The site on this thioredoxin poses a problem of mixed chemistry: its helices expose nonpolar side chains among aspartates and lysines, so a binder must cover the greasy surface without leaving charges buried and unpaired. All structures and binding outcomes here are computational predictions, not measurements.

Target: MKQIHAYEELQSFLQNNEKALVYVMTTGCSVCHADYPKVKAIVTDVNIPSVYLLADEVPEAAGQLSLFSSPVVILFNHEKEYHRQARIIDFDMLKLRISQLLQEY

Starting nanobody: QVQLQESGGGLVQAGGSLRLSCTTSGFTEILGRKSWFRQAPGEEREFVGAIRWRDGKTYYADSVKGRFTISRDNAKNTFYLQMNSLKTEDTAVYYCAASFLGTRNVSNEFLYSYWGQGTQVTVSS

Predicted starting complex, target first:
């Protein structure tokens, strides 16, 4: 999963990918590191465009997307937030919301 | 609320055959991959085989290739495991499972969101 280092890079990613996943971590978040391989397994299995960022290193993204906790997973549809989870990720719900997004329900 | 229910388990002699069924209900049209797993006493659960729902392509563990066949009946929301040339090593609880999407890592249990309760298959010598 590619790392985003600036908010402009995130905006470009969302502009170029109609359906996308953004995974948000913070530096030193052990839960974020434990969940990363699970998020990666899902996005690889379904081949959805995805990136991650460290909210403490990208403060404009943290402000613009209200990233006040970690981890955060966000699904976007045409640059608009479609689904979000924070802190404790329900991976079965995430799989469901991805399937709905990709099948355009 | 997707539900999976196995049936068809039982006792069979080595060299015999048995067919397991898994009936699904709920949002079955979004279940892109369906599989069989098994767990013998004291062992970790292992992959048996899978079917990709969009085109019917099947995948098998090496230990069962040539002996086991997965098929489906879309009208009944059911898929099957035909087990031939059974061995005592095939003794296990068999589980069916389903996932929403995916064409990779068919053996990765984490990717499956729905599981049946299991059916016992016992192969006697």

Numbering is sequential along each chain, not by an antibody scheme. The nanobody initially engages the site mainly through CDR3. Each trial modifies the parent sequence, meaning the best design so far, and is compared with it.

## Trial 1: G56D and G102V

Binder Gly56 in CDR2 has no persistent contact, while Gly102 in CDR3 grazes target Asp45 and Val46. Predicted affinity is lower, and the parent sequence stays. No reliable binding mode emerges, so contacts cannot explain the loss.

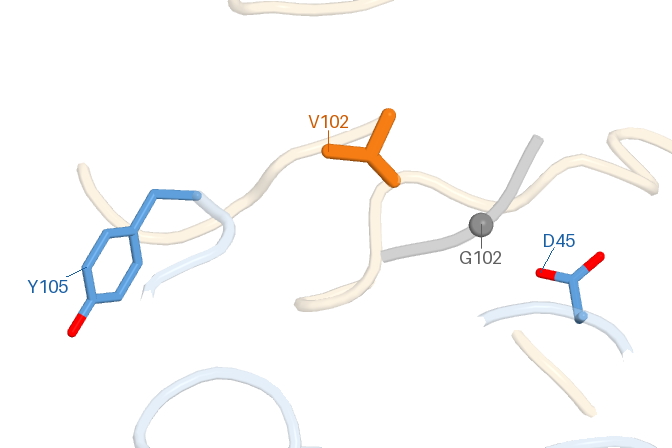
G102V near target Asp45 and Tyr105, with the old residue gray, the new one orange and target residues blue. The close-ups each come from a single predicted structure, whose polar contacts are dashed; the discussion ignores those that don't recur across predictions.

## Trial 2: F110Y

Binder Phe110 in CDR3 rests against target Lys38, Ile42, Phe91 and Lys95, and its backbone hydrogen-bonds to Lys95. With tyrosine, predicted affinity is much lower and the binder's placement becomes uncertain. The added hydroxyl probably lacks room or a polar partner in this patch.

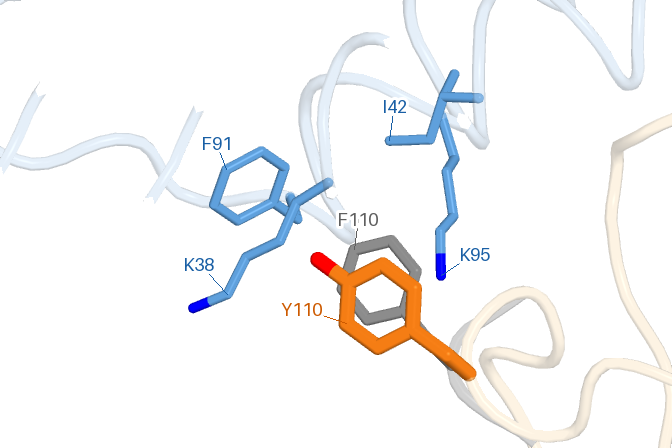
F110Y among target Lys38, Ile42, Phe91 and Lys95.

## Trial 3: I30T, W53L and G102V

Binder Ile30 in CDR1 brushes target Leu96, Ser99 and Gln103. Binder Trp53 in CDR2 has no lasting contact, and Gly102 skims target Asp45 and Val46. The combination lowers predicted affinity. Without a dependable model of the complex, the cause is unresolved.

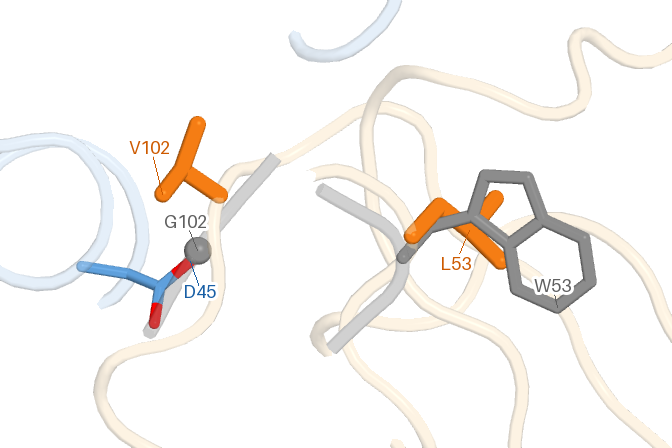
G102V and W53L, shown with target Asp45.

## Trial 4: I30G, F100M and L101S

These substitutions alter the lightly engaged Ile30 and two CDR3 residues: Phe100, which lies on target Lys95, Leu96 and Ser99, and Leu101, which covers target Val46. Predicted affinity is far lower, with no well-defined complex. Loss of nonpolar packing is a plausible cause, though no single substitution can be blamed.

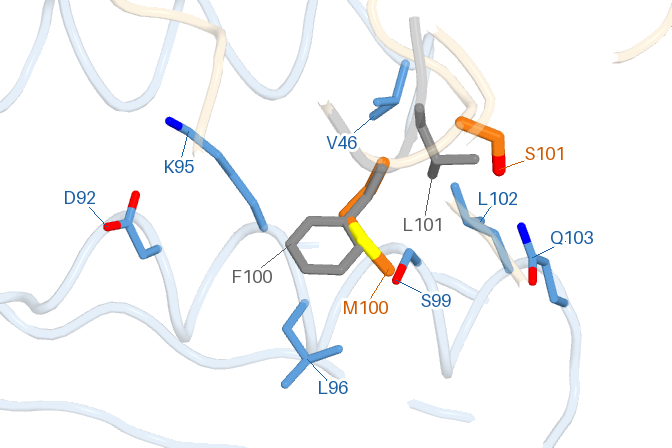
L101S and F100M overlaid on the parent's pose, near target Val46, Lys95, Leu96 and Ser99.

## Trial 5: G32R and E109T

Neither Gly32 in CDR1 nor Glu109 in CDR3 consistently touches the target. Predicted affinity is higher, and both substitutions enter the parent sequence.

Binder Arg32 now lies against target Glu104 and hydrogen-bonds to its backbone, while Thr109 remains unengaged. Binder Arg54 gains a hydrogen bond to the backbone of target Tyr105, and the backbones of binder Phe100 and Asn105 bond to target Ser99 and Asp45, respectively. Binder Arg33 loses its salt bridge with target Asp45, and Phe100 its packing against target Ser99. Arginine's reach may extend the interface onto the target loop, but its effect is not separated from that of E109T.

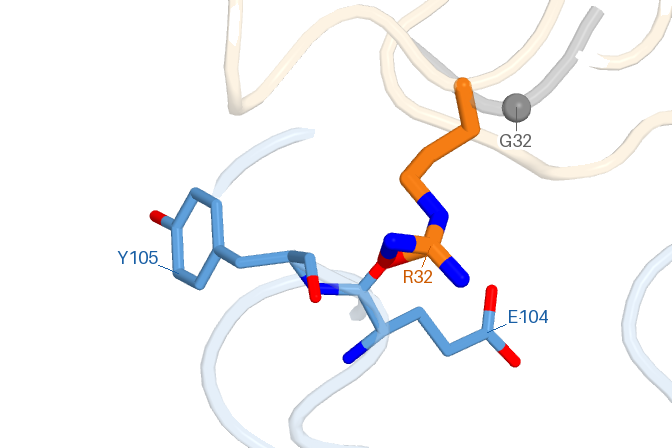
G32R beside target Glu104 and Tyr105.

## Trial 6: N105D and F110Y

Binder Asn105 bonds through its backbone to target Asp45, and Phe110 occupies the patch around target Ile42 and Phe91. The pair gives much lower predicted affinity and no credible docking. F110Y, already damaging alone, could account for this, although a new carboxylate near target Asp45 may add repulsion.

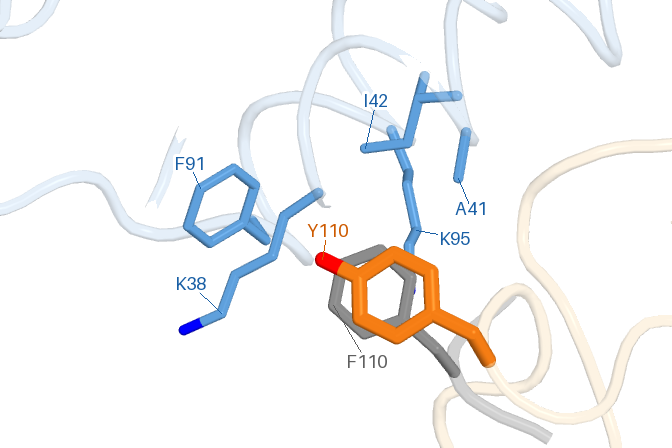
F110Y with target Lys38, Ala41, Ile42, Phe91 and Lys95.

## Trial 7: F110L

Leucine replaces the binder ring that meets target Lys38, Ile42, Phe91 and Lys95. Predicted affinity is far lower, and the binding geometry is unresolved. Together with F110Y, this suggests that the patch requires the size and flat shape of a phenyl ring as well as its nonpolar character.

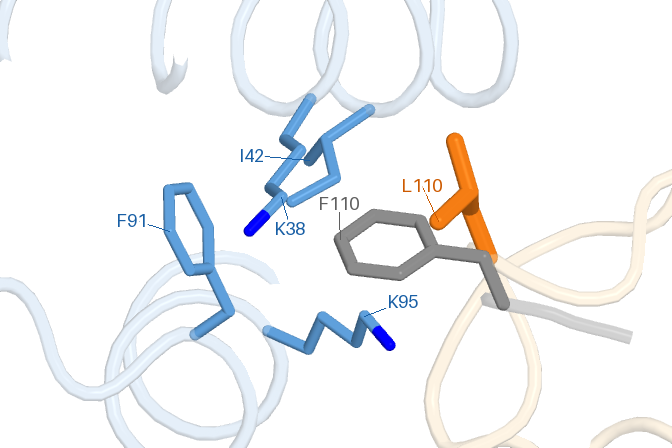
F110L facing target Lys38, Ile42, Phe91 and Lys95.

## Trial 8: L101W and N108L

In CDR3, Leu101 contacts target Val46 and Lys95, while Asn108 just reaches target Ala41. The variant has lower predicted affinity.

Binder Trp101 spreads across target Ile42, Asp45, Val46, Lys95 and Ser99 and hydrogen-bonds to Asp45, while Leu108 stays marginal. However, the hydrogen bonds gained in trial 5 by binder Arg54, Phe100 and Asn105 disappear. The bulky indole may win its contacts by displacing other parts of the interface.

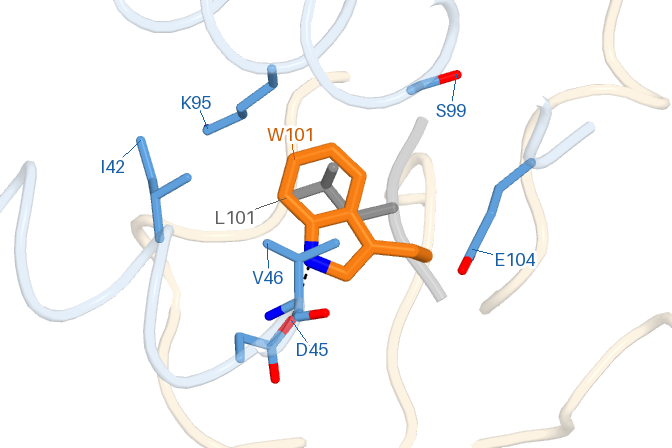
L101W against target Ile42, Asp45, Val46, Lys95 and Ser99.

## Trial 9: R54N, L101W and L111W

Binder Arg54 in CDR2 touches target Tyr105 and bonds to its backbone. In CDR3, Leu101 meets target Val46 and Lys95, and Leu111 covers target Ala41, Ile42 and Asp45. Predicted affinity is sharply lower, with no trustworthy placement. Two tryptophans may crowd the helices, and asparagine may be too short to reach the target loop.

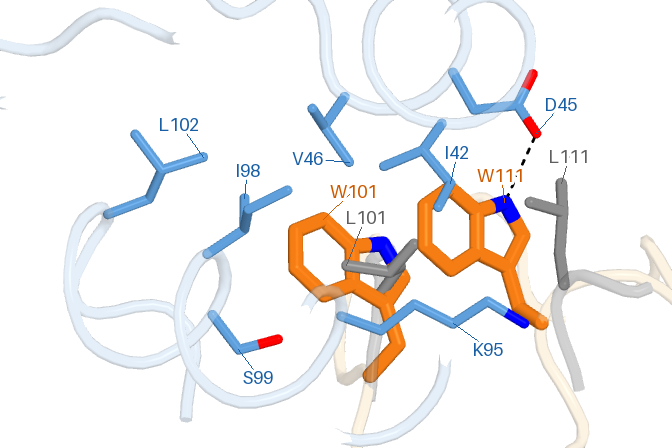
L101W and L111W near target Ile42, Asp45, Val46 and Lys95.

## Trial 10: I30T, G102V and T103V

Binder Ile30 grazes target Leu96, and Gly102 brushes target Asp45 and Glu104. Thr103 in CDR3 leans on target Asp45 and bonds to it through the binder backbone. Predicted affinity is higher, so all three substitutions are carried forward.

Binder Val103 keeps the backbone bond, while Thr30 and Val102 make no persistent contact. Binder Arg32 gains a bond to the backbone of target Ser99, and Ser113 settles against target Asp92. Binder Phe100 loses its bond to target Ser99, and Phe110 its packing against target Lys95. These exchanges do not clearly explain the gain. Since I30T and G102V also appear in the unfavorable trial 3, the accompanying residues seem to matter.

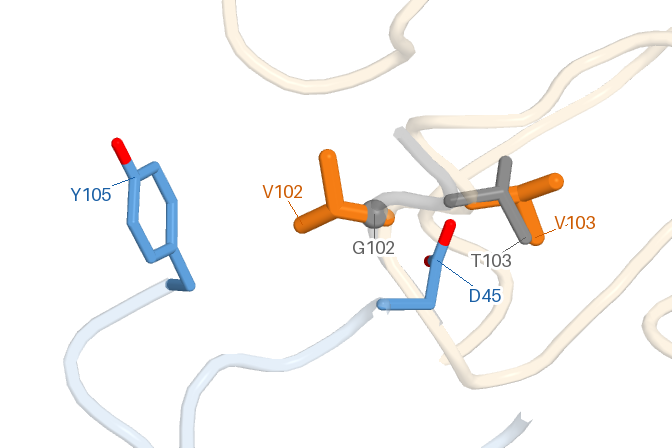
T103V and G102V beside target Asp45 and Tyr105.

## Trial 11: S113Y

Ser113 in CDR3 sits against target Asp92 and hydrogen-bonds to it. Tyrosine leaves predicted affinity much lower and the complex poorly defined. A small hydroxyl side chain probably fits beside this carboxylate where a large ring cannot.

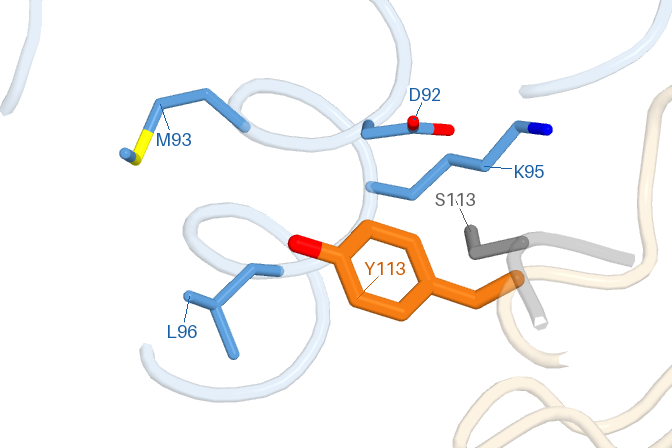
S113Y near target Asp92, Met93, Lys95 and Leu96.

## Trial 12: Y112Q

Tyr112 in CDR3 makes only glancing contact with target Lys95. Predicted affinity is far lower, and no reliable pose results. So faint a contact does not explain the loss; the ring may instead support the conformation of CDR3.

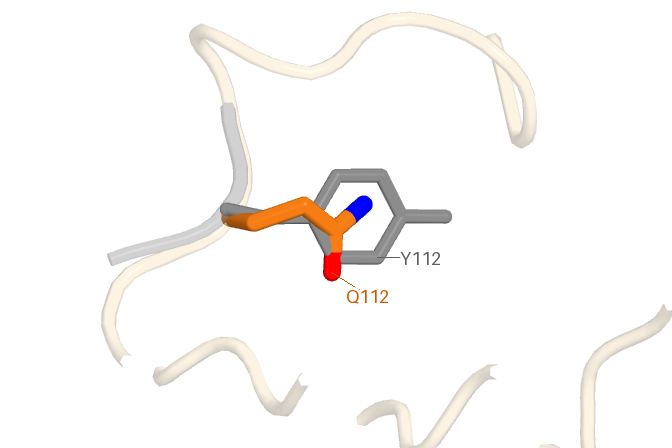
Y112Q, with no target residue close enough to draw.

## Trial 13: L101I and Y112H

Binder Leu101 lies against target Val46 and Lys95, and Tyr112 skims the same lysine. Much lower predicted affinity follows, without a settled binding mode. Histidine may fail to supply tyrosine's proposed structural support, or the β-branched isoleucine may fit poorly.

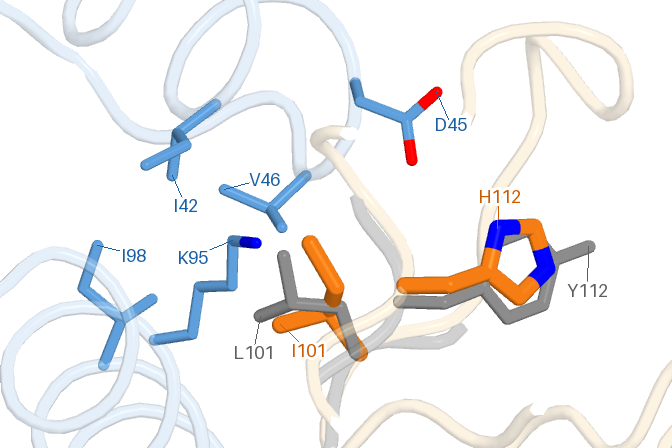
L101I and Y112H with target Ile42, Asp45, Val46 and Lys95.

## Trial 14: K34I

Lys34 in CDR1 has no sustained contact with the target. Predicted affinity is much higher, and K34I joins the parent sequence.

Ile34 also stays off the target, but contacts shift elsewhere. Binder Thr30 now rests on target Leu96, while Phe100 reaches target Asp92 and regains its backbone bond to target Ser99. The bonds from binder Arg32 to target Ser99 and from binder Val103 to target Asp45 are lost. The benefit appears indirect, perhaps arising from better nonpolar packing beneath the binding loops.

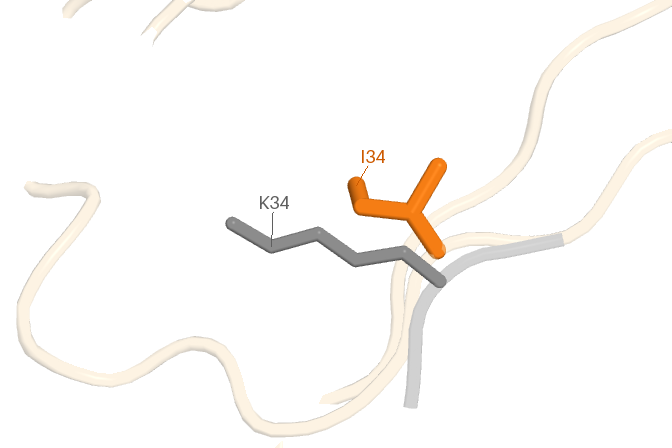
K34I, with no target residue near enough to show.

## Trial 15: F100Y and L111F

The ring of binder Phe100 contacts target Asp92, Lys95 and Leu96, while Leu111 meets target Ile42 and Asp45. Predicted affinity is lower. Binder Tyr100 keeps the backbone bond to target Ser99 but loses contact with Asp92, and binder Phe111 adds target Ala41. The larger side chains may fit less well, though their effects are not separated.

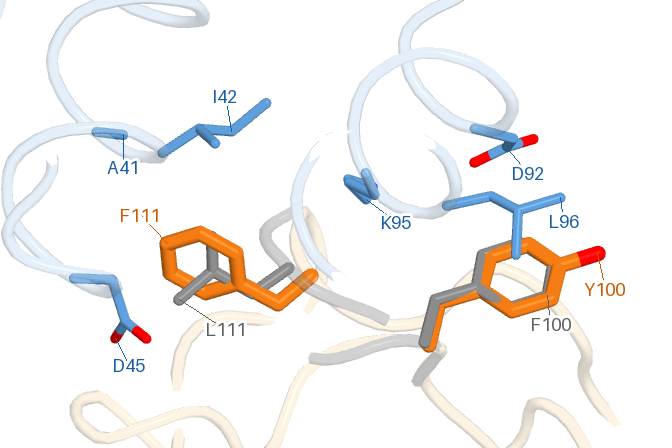
F100Y and L111F with target Ala41, Ile42, Asp45, Asp92, Lys95 and Leu96.

## Trial 16: Y112E

This substitution places a negative charge where binder Tyr112 brushes target Lys95. The result is lower predicted affinity. The nanobody adopts a different pose, in which its Glu112 forms a salt bridge with target Arg87. That ion pair apparently does not compensate for losing the arrangement that tyrosine supports.

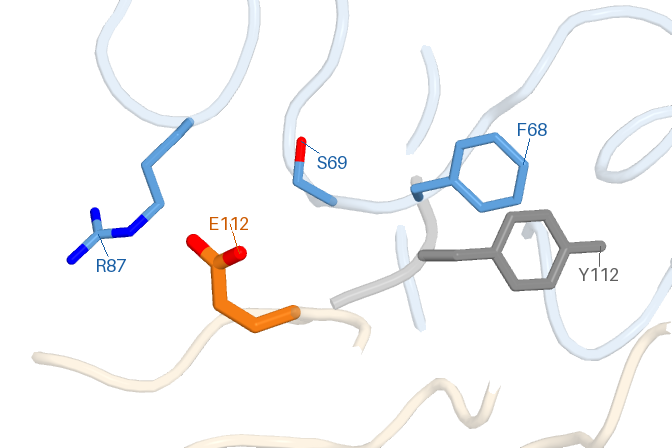
Y112E near target Phe68, Ser69 and Arg87, with the parent binder overlaid on the new pose.

## Trial 17: T30F, F100R and S113K

Binder Thr30 touches target Leu96, Phe100 spans target Asp92, Lys95 and Leu96, and Ser113 bonds to target Asp92. Predicted affinity is far lower, with no convincing complex. Although target Asp92 is acidic, long cationic side chains may sacrifice close packing and repel target Lys95. The contribution of T30F is unknown.

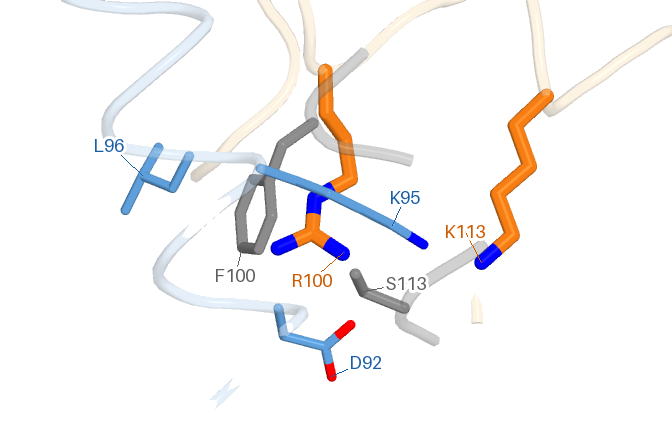
F100R and S113K beside target Asp92, Lys95 and Leu96.

## Trial 18: L101N and R104G

Binder Leu101 covers target Val46 and Lys95. Arg104 in CDR3 lies against target Asp45, shares backbone-mediated hydrogen bonds with it, and forms a salt bridge with target Glu104. Predicted affinity is much lower, and the pose is indeterminate. Losing nonpolar cover and an ion pair could both contribute, and glycine may loosen the loop.

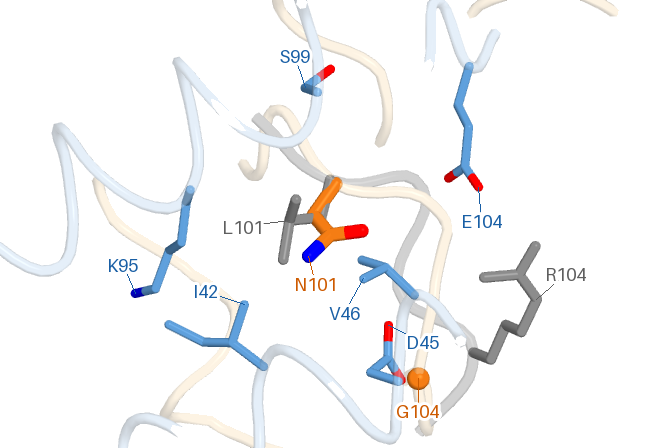
L101N and R104G overlaid on the parent's pose, near target Asp45, Val46, Lys95 and Glu104.

## What the predictions favor

The best design carries I30T, G32R, K34I, G102V, T103V and E109T. Its interface is confidently modelled, and its predicted affinity is much higher than that of the starting nanobody.

Final nanobody: QVQLQESGGGLVQAGGSLRLSCTTSGFTETLRRISWFRQAPGEEREFVGAIRWRDGKTYYADSVKGRFTISRDNAKNTFYLQMNSLKTEDTAVYYCAASFLVVRNVSNTFLYSYWGQGTQVTVSS

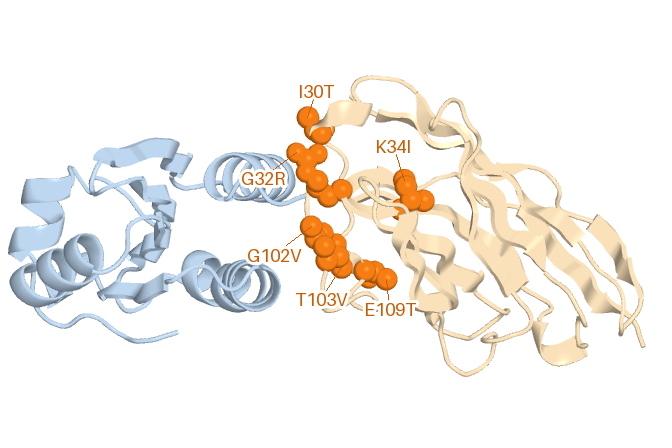
The final complex, with the target pale blue, the binder pale orange and side chains that differ from the start as orange spheres.

The predictions favor a closely fitted nonpolar CDR3 surface: Phe110 on the patch around target Ile42 and Phe91, Phe100 along target Lys95 and Leu96, and leucines at binder positions 101 and 111 over target Val46 and Ile42. The evidence is strongest for Phe110, the only one of these varied alone.

Around this core, they favor a small hydrogen-bonding residue at binder position 113 for target Asp92, and backbone bonds from binder Arg104 and Asn105 to target Asp45. Long arginine side chains at binder positions 32, 54 and 104 reach the target's Glu104–Tyr105 loop. Tyrosine at binder position 112 and isoleucine at 34 are also preferred, despite little or no direct contact.

The predictions disfavor adding a hydroxyl to Phe110 or removing its ring, enlarging Ser113, and combinations that make the other core residues bulkier or more polar, even when the new side chain touches more of the target.